# Side-chain swaps in a nanobody against a phasin domain

The target is a phasin domain-containing protein from Hyphomicrobiales: MPTDITADLASIANQIIAQATTIGGETWSKIQKSAPLYIRGFSQNLLDIAAGVLANEITKADAKLYLLNARLLLVQGIANTAQIMLVQVQKFIDSVLNIVKGAINTSLKVAIL

The starting binder is a nanobody of 122 residues: QVQLQESGGGLVQAGGSLRLSCAASGRTFGLGVSGWFRQAPGKEREFVAAVGWRGGNTYNADSVKGRFTISRDNAKNTVSLQMNSLKPEDTAVYYCAAVFRTGGRYRFHIYWGQGTQVTVSS

In silico complex, binder last:
């Protein structure tokens, strides 16, 4: 992988973390110490999915299932580590991703979110 | 090697019900999402429903919401789709799919079943 892939990972992860920080609130205060690790993992999954779609290595149907899998890993990882309810983390993460999905899809050069 | 085998398809009248089942062999379903897609002739394969591991996390396409229920039985290593209030537009080949974690990077691999025909007559 070229070094630009590492920069792309940081860019995507930082956009999500920045928006989560902007929303803030009780949920963010509970997860902010552990969430960045899982957000970076999720961002790597997004890059891998996007690369696969752009290279015609996976279909849009494959990408849908991969994305659902990555999102559940993200939410469950955060909820387990921070010891809070999964639905609380899911609602918070959904609100973050809904706000940044356009910018992230642009960075990925394919609309997978 | 993972193999997915669908069963339960068939011909049913509009308004009827069918239950599809997908059995995995070679590996147990683990921490991976599994689900159902469908493909009608001349159309792209489309998402129908998915379920996470440990229950509770289900996802449904808008076109089947309230009519289809996906479930996963870890003891039997199966994923099932209960299809109620079937309509002619539900006619398609239904494919089971499941995500399995591979070693190394954040890579996962999807396995697909061979498909089972569902035909809904008017």
């Amino acid at each position: 992988m070229p070094t630009d892939i590492t920069a792309d990972l940081a860019s995507i992860a930082n956009q999500i973390i920045a928006q989560a920080t902007t929303i803030g609130g009780e949920t963010w205060s509970k997860i902010q110490k552990s969430a960045p690790l899982y957000i970076r993992g999720f961002s790597q999954n997004l890059l891998d999915i996007a690369a696969g779609v752009l290279a015609n290595e996976i279909t849009k149907a494959d990408a849908k299932l991969y994305l659902l899998n990555a999102r559940l890993l993200l939410v469950q990882g955060i909820a387990n580590t921070a010891q809070i309810m999964l639905v609380q983390v899911q609602k918070f993460i959904d609100s973050v991703l809904n706000i940044v999905k356009g910018a992230i899809n642009t960075s990925l050069k394919v609309a997978i979110l | 090697q993972v193999q997915l085998q669908e069963s339960g398809g068939g011909l049913v009248q509009a308004g009827g019900s069918l239950r599809l089942s997908c059995a995995a062999s070679g590996r147990t379903f683990g921490l991976g999402v599994s689900g159902w897609f469908r493909q009608a002739p001349g159309k792209e394969r489309e998402f129908v429903a998915a379920v996470g591991w440990r229950g509770g996390n289900t996802y449904n396409a808008d076109s089947v919401k309230g009519r289809f229920t996906i479930s996963r039985d870890n003891a039997k290593n199966t994923v099932s789709l209960q299809m109620n209030s079937l309509k002619p537009e539900d006619t398609a080949v239904y494919y089971c799919a499941a995500v399995f974690r591979t070693g190394g990077r954040y890579r996962f691999h999807i396995y697909w079943g061979q498909g089972t025909q569902v035909t809904v007559s008017s």

The site is largely helical. The target's Leu65, Tyr66, Leu68, Leu72 and Leu73 offer a hydrophobic surface, with polar Asp62, Asn69, Gln76 and Gln90 in and around it. The nanobody meets it with its three binding loops, CDR1 to CDR3, and part of its framework. Numbering is sequential along each chain, without antibody conventions.

All structures and binding effects here come from computation, not measurement. Each step swaps binder residues in the current lead, the best design so far, and is compared with it.

## Step 1: Gly32 to Ser

Is the Gly32 to Ser variant predicted to bind worse than the starting design? Yes, far worse. Both residues only graze the target's Asn69 from CDR1, but the binder's Trp112 loses its hydrogen bond to the target's Asp62. Glycine may allow a loop shape that serine cannot easily adopt.

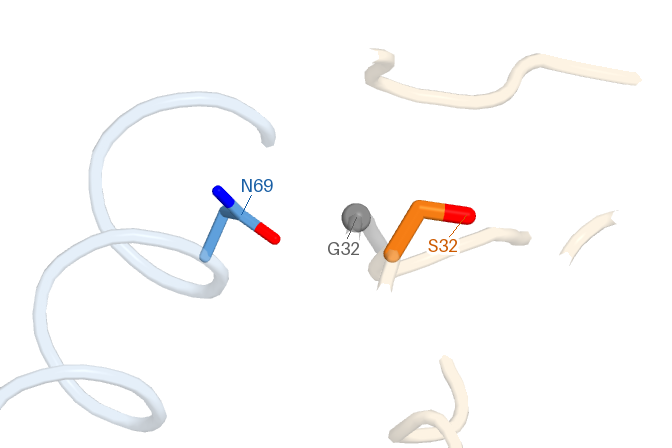
Gly32 to Ser beside the target's Asn69, with the old side chain gray, the new one orange and target residues blue. The close-ups each come from a single predicted structure, whose polar contacts are dashed; the text follows the consensus of the predictions, so the two can differ.

## Step 2: Leu31 to Asn

Does the predicted binding of Leu31 to Asn match, exceed or fall short of the current lead's? It roughly matches it. This CDR1 position only brushes the target's Asn69 in either form, which may be why polarity matters little. Leu31 stays.

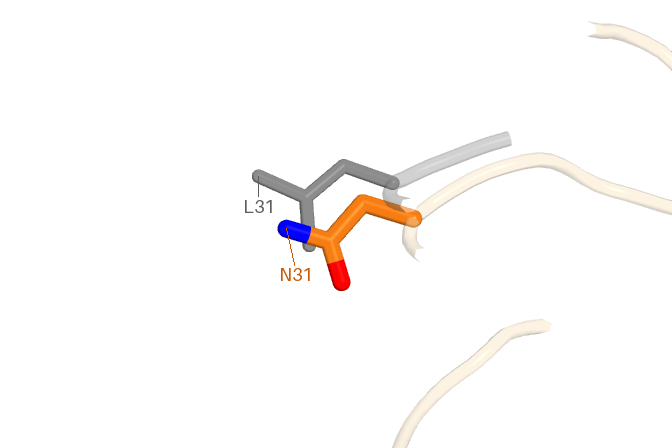
Leu31 to Asn, with no target residue near enough to draw.

## Step 3: His109 to Phe

Should we worry that His109 to Phe might harm binding? Yes, binding is predicted to worsen. Either ring, in CDR3, makes only glancing contact with the target's Tyr66, so the contacts leave the loss unexplained. His109 stays.

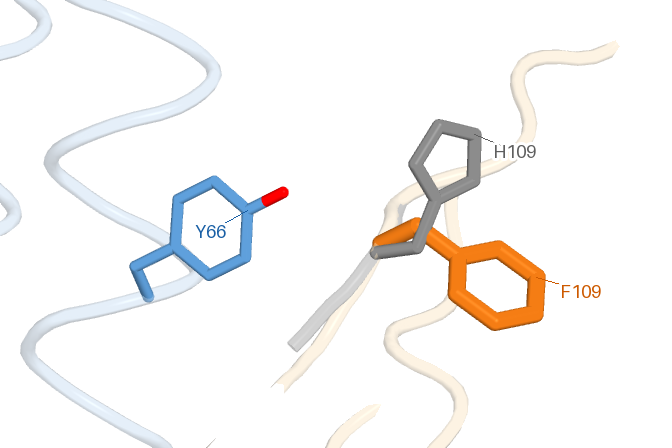
His109 to Phe near the target's Tyr66.

## Step 4: Ala98 to Met

After Ala98 to Met, does predicted binding go down? No, it goes up. Alanine, at the base of CDR3, lightly touches the target's Leu65, while methionine has no steady target contact. The longer side chain may support the loop from within the binder, though the contacts cannot show this. The variant becomes the current lead.

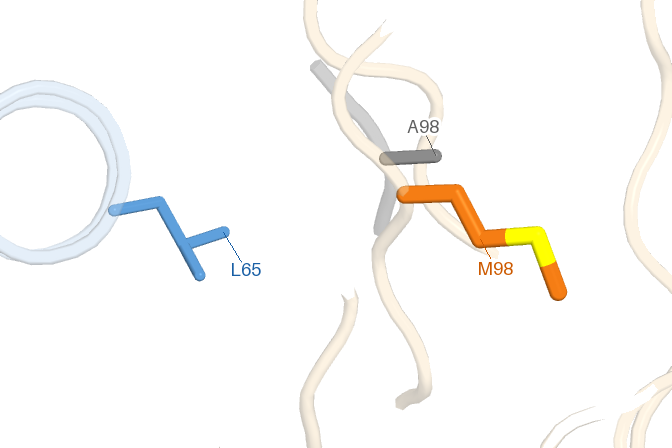
Ala98 to Met near the target's Leu65.

## Step 5: Val99 to Ile and Phe108 to Gly

Do Val99 to Ile and Phe108 to Gly together enhance predicted affinity? Yes, they do. In the current lead, Val99 rests against the target's Leu65 and Asn69, and the larger isoleucine also reaches Tyr66. Glycine gives up phenylalanine's contacts with the target's Tyr66 and Leu73 but keeps the backbone hydrogen bond to Tyr66.

Elsewhere in CDR3, Arg105 gains contact with the target's Asp48 and a salt bridge to Glu57, and Tyr106 meets the target's Ile49. The loop may be settling differently, but neither swap can take the credit alone. Both enter the current lead.

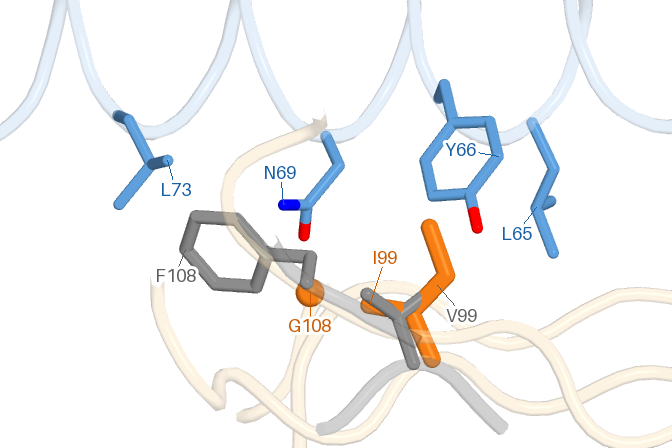
Val99 to Ile and Phe108 to Gly with the target's Leu65, Tyr66, Asn69 and Leu73.

## Step 6: Trp53 to Arg

Is the Trp53 to Arg variant predicted to bind worse than the current lead? Yes, it is. Tryptophan, in CDR2, lies against the target's Leu72, Leu73 and Gln76 and hydrogen-bonds to Gln76. Arginine merely grazes Leu72. A flexible, charged chain seems a poor substitute for a broad ring over leucines, and Trp53 stays.

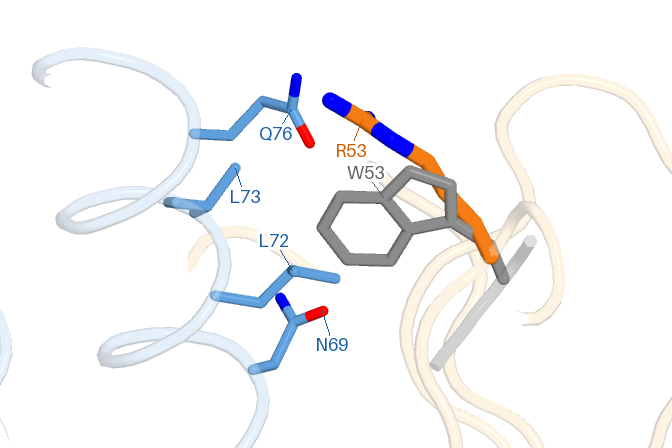
Trp53 to Arg with the target's Asn69, Leu72, Leu73 and Gln76.

## Step 7: Asn57 to Ser and Gly108 to Leu

With Asn57 to Ser and Gly108 to Leu, does predicted binding hold, rise or fall short? It falls short. Asparagine, in CDR2, sits against the target's Leu72 and hydrogen-bonds to Gln90, whereas serine only skims Leu72 and Leu86.

Leu108 keeps the backbone bond to the target's Tyr66, but the binder's Arg105 and Tyr106 lose contact with the target's Asp48, and the salt bridge to Glu57 goes. Either swap could be responsible, and neither is kept.

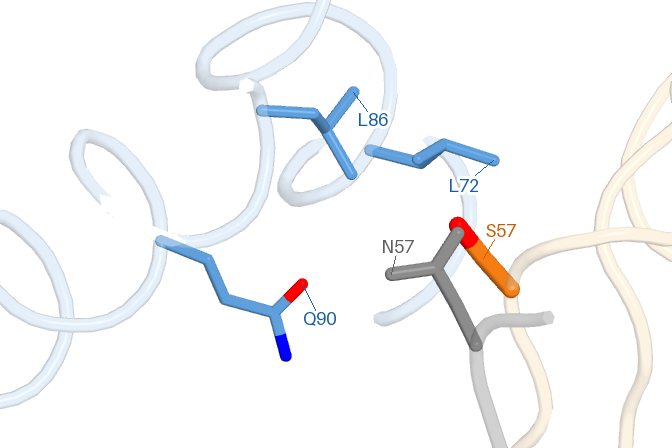
Asn57 to Ser with the target's Leu72, Leu86 and Gln90.

## Step 8: Tyr106 to Thr

Is there reason to fear that Tyr106 to Thr wrecks binding? No, the prediction stays about level. Tyrosine, in CDR3, touches the target's Asp48, Ile49, Gly52, Glu57, Ile58 and Tyr66 and hydrogen-bonds to Glu57. Threonine instead meets Gln44, Asn45 and Asp48.

The binder's Arg107 gains hydrogen bonds to the target's Asp48, while Val33 loses the target's Leu68 and Trp53 loses Gln76. The gains may offset the losses. Tyr106 stays.

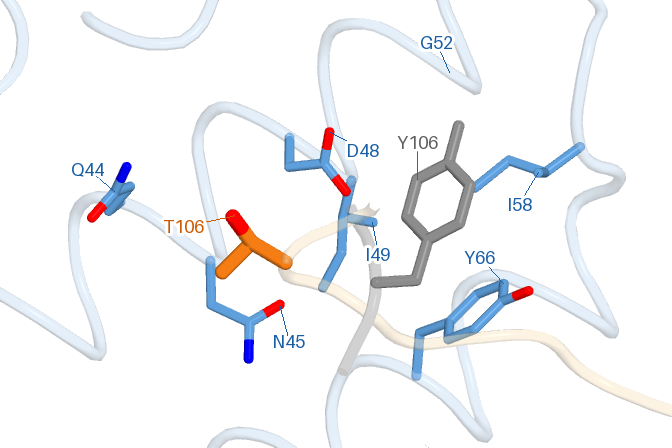
Tyr106 to Thr with the target's Gln44, Asn45, Asp48, Ile49, Gly52, Ile58 and Tyr66.

## Step 9: Arg54 to Phe

Does predicted binding drop after Arg54 to Phe? No, it stays about the same. In CDR2, arginine hardly reaches the target's Gln76, while phenylalanine rests against it. A nonpolar ring on a polar side chain apparently adds little, and the swap is not kept.

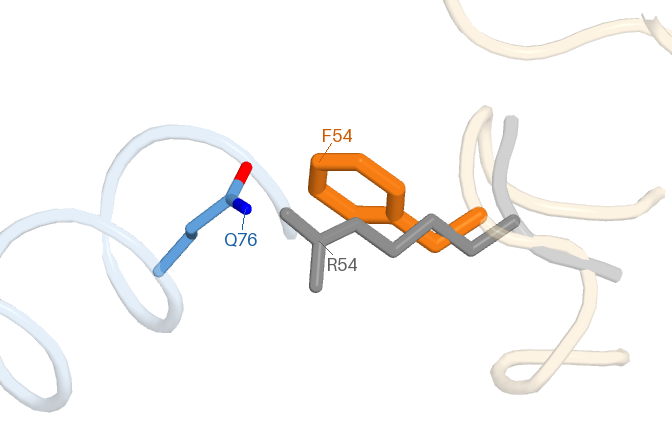
Arg54 to Phe beside the target's Gln76.

## Step 10: Trp53 to Met

Does Trp53 to Met show higher predicted affinity than the current lead? No, it is lower. Methionine only brushes the target's Leu72 and Gln76, losing tryptophan's contact with Leu73 and its hydrogen bond to Gln76. The binder's Asn57 also slips off Leu72. Taken with the arginine result, this suggests that the position needs the ring's shape and perhaps its hydrogen bond, beyond simple hydrophobicity. Trp53 stays.

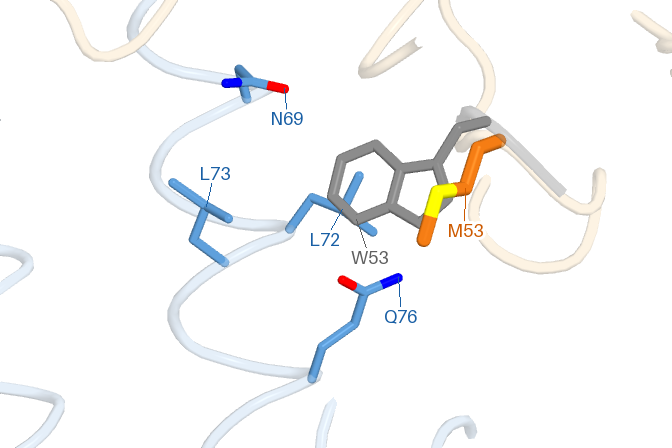
Trp53 to Met with the target's Asn69, Leu72, Leu73 and Gln76.

## Step 11: Arg107 to Asn

Is Arg107 to Asn expected to bind worse than the current lead? No, about equally well. Arginine, in CDR3, leans on the target's Asn45, and asparagine hydrogen-bonds to it instead. The positive charge appears dispensable, but with no gain, Arg107 stays.

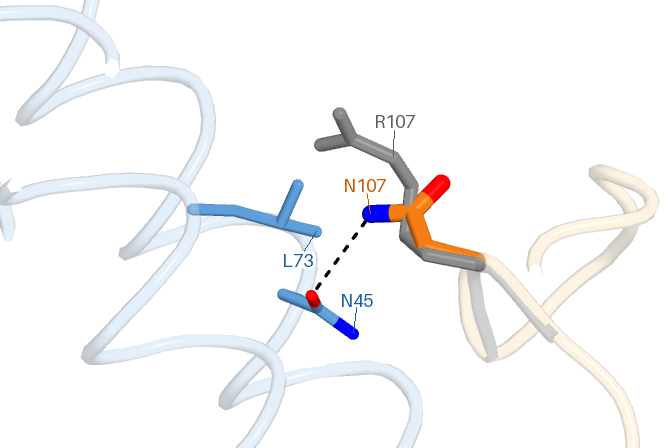
Arg107 to Asn with the target's Asn45 and Leu73.

## Step 12: Ile110 to Leu

Does Ile110 to Leu retain, exceed or fall short of the current lead's predicted binding? It retains it. Both isomers in CDR3 nestle against the target's Asp62, Leu65 and Tyr66, with a backbone hydrogen bond to Tyr66. The branch point seems unimportant here, and Ile110 stays.

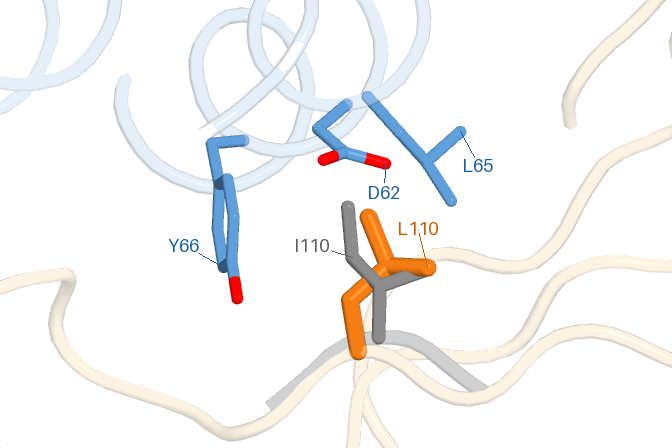
Ile110 to Leu with the target's Asp62, Leu65 and Tyr66.

## Step 13: Val33 to Pro and Gly108 to Phe

Should Val33 to Pro with Gly108 to Phe worry us? Yes, predicted binding is far worse. Valine, in CDR1, contacts the target's Leu65, Leu68, Asn69 and Leu72, with a backbone hydrogen bond to Asn69, while the backbone of Gly108 bonds to the target's Tyr66. The variant cannot be placed reliably, so its contacts are unknown.

Proline restricts the backbone and lacks an amide hydrogen, making it the likelier cause, especially as the starting design accommodates Phe108. The pairing leaves this unproven, and neither swap is kept.

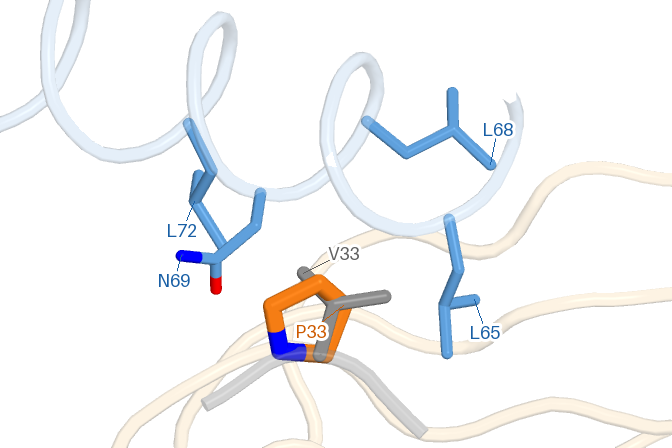
Val33 to Pro, with the variant laid onto the earlier design's pose, beside the target's Leu65, Leu68, Asn69 and Leu72.

## Step 14: Val33 to Phe and Tyr106 to Ser

After Val33 to Phe and Tyr106 to Ser, does predicted binding go down? Yes, steeply. Phenylalanine keeps valine's partners and its backbone bond. Serine trades tyrosine's broad contacts for a hydrogen bond to the target's Asn45, and the binder's Arg107 again bonds to the target's Asp48.

Meanwhile, the binder's Phe37 loses the target's Lys64, Asn57 loses its bond to Gln90, and Arg105 leaves Asp48. Since threonine is tolerated at 106, bulk at 33 may be shifting the binder, though serine is not cleared. Neither swap is kept.

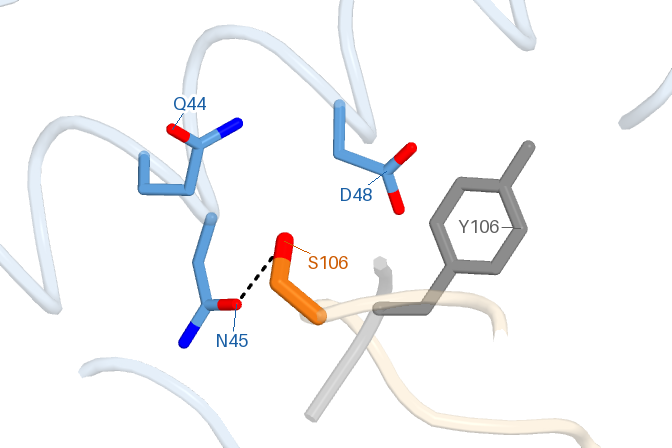
Tyr106 to Ser, with the old binder laid onto the new pose, beside the target's Gln44, Asn45 and Asp48.

## Step 15: Tyr59 to Thr and Ile99 to Thr

Do Tyr59 to Thr and Ile99 to Thr enhance predicted affinity? No, they greatly diminish it. Thr59, in CDR2, keeps tyrosine's contact with the target's Leu68 and adds a hydrogen bond to Arg71. Thr99 still meets the target's Leu65 and Asn69 but not Tyr66.

The binder's Val33 also loses contact with the target's Leu65, and Trp53 no longer rests against Gln76. Smaller, polar side chains probably cover the hydrophobic surface less well, though the blame cannot be divided. Neither swap is kept.

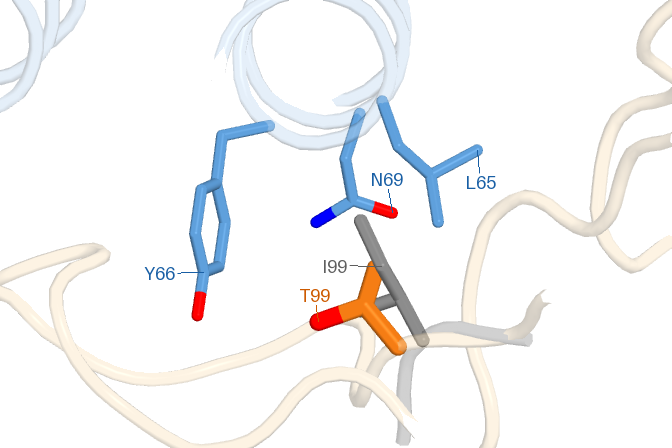
Ile99 to Thr with the target's Leu65, Tyr66 and Asn69.

## Step 16: Ile99 to Arg

Is Ile99 to Arg predicted to bind worse than the current lead? Yes, much worse. Arginine reaches the same target residues as isoleucine, Leu65, Tyr66 and Asn69, while the binder's Trp53 loses its hydrogen bond to the target's Gln76. The likely cost is burying a charge with no acidic partner. Ile99 stays.

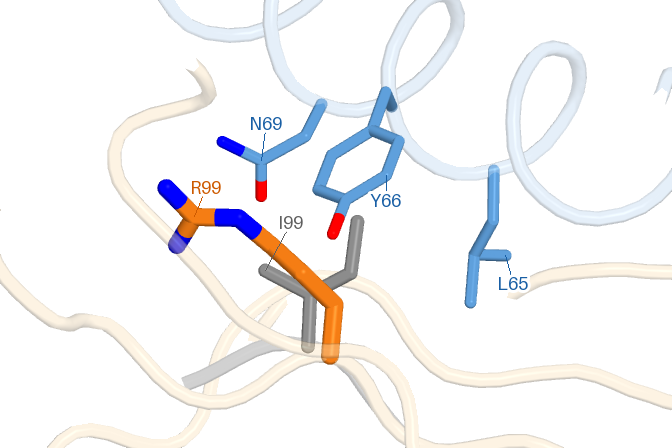
Ile99 to Arg with the target's Leu65, Tyr66 and Asn69.

## Step 17: Tyr59 to Lys

Does Tyr59 to Lys hold, improve or weaken predicted binding? It weakens it greatly. Lysine still lies against the target's Leu68, but it brings a positive charge close to the target's Arg71. Trp53 again loses its bond to the target's Gln76. Repulsion and the missing ring may both contribute, and Tyr59 stays.

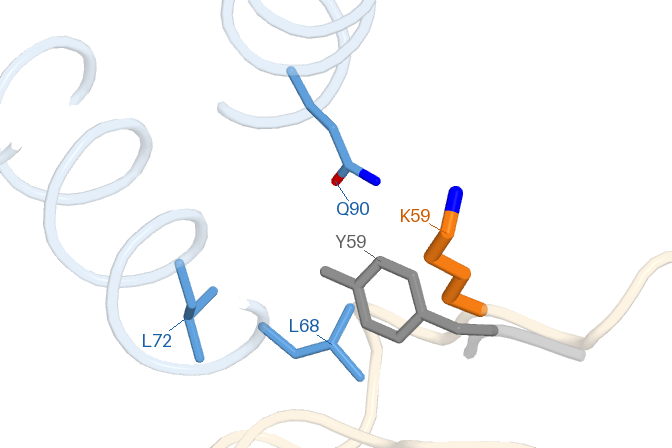
Tyr59 to Lys with the target's Leu68, Leu72 and Gln90.

## Step 18: Asn57 to Ser

Should we worry about Asn57 to Ser on its own? No, it seems to leave predicted binding about where it is. Serine gives up asparagine's contact with the target's Leu72 but keeps a hydrogen bond to Gln90. This points to Leu108, alone or in combination, as the source of the loss in step 7. Asn57 stays.

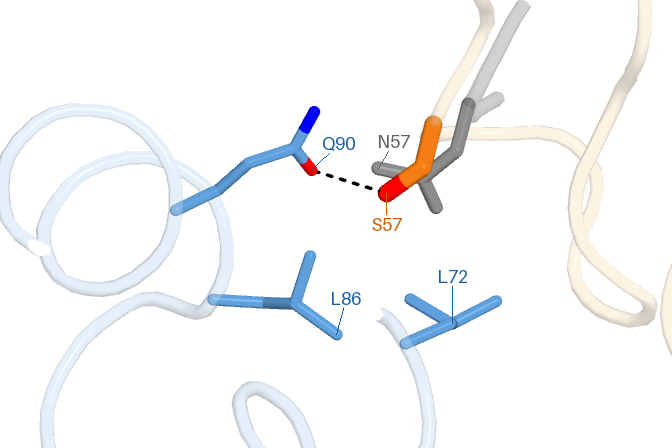
Asn57 to Ser with the target's Leu72, Leu86 and Gln90.

## The resulting design

The best design is the one from step 5, carrying Ala98 to Met, Val99 to Ile and Phe108 to Gly. It is predicted to bind far better than the starting design, and its interface is modelled with confidence.

Its sequence is: QVQLQESGGGLVQAGGSLRLSCAASGRTFGLGVSGWFRQAPGKEREFVAAVGWRGGNTYNADSVKGRFTISRDNAKNTVSLQMNSLKPEDTAVYYCAMIFRTGGRYRGHIYWGQGTQVTVSS

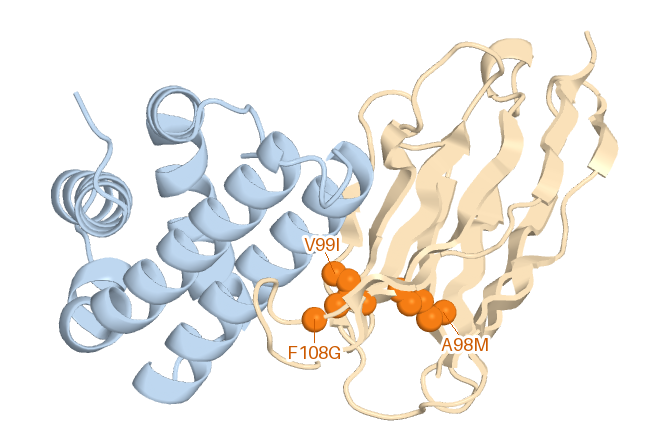
The final complex, with the target pale blue, the binder pale orange and the side chains that differ from the start as orange spheres.

## What this target wants from a binder

The predictions favor nonpolar cover for the target's helical surface from Leu65 to Leu73. On the binder, that means tryptophan at 53, isoleucine at 99, isoleucine or leucine at 110, and keeping Val33 and Tyr59. Framework residues Phe37, Phe47 and Trp112 also contact the target, but are never varied. Backbone hydrogen bonds from binder positions 33, 108 and 110 reach the target's Asn69 and Tyr66.

Loop shape also seems to count. The predictions favor Gly32, Met98 and His109 despite little direct contact, and Gly108 in company with Ile99, a pairing that brings the binder's Arg105 to the target's Glu57. Binder positions 31, 54, 57, 106 and 107 each tolerate the single swap tried, with a small polar residue at 57 bonding to the target's Gln90.

The predictions argue against positive charge at binder positions 59 and 99, flexible replacements for Trp53, serine at 32 and phenylalanine at 109. Proline or phenylalanine at 33, threonine at 59 or 99, and leucine at 108 also look unfavorable, though that evidence comes only from paired swaps.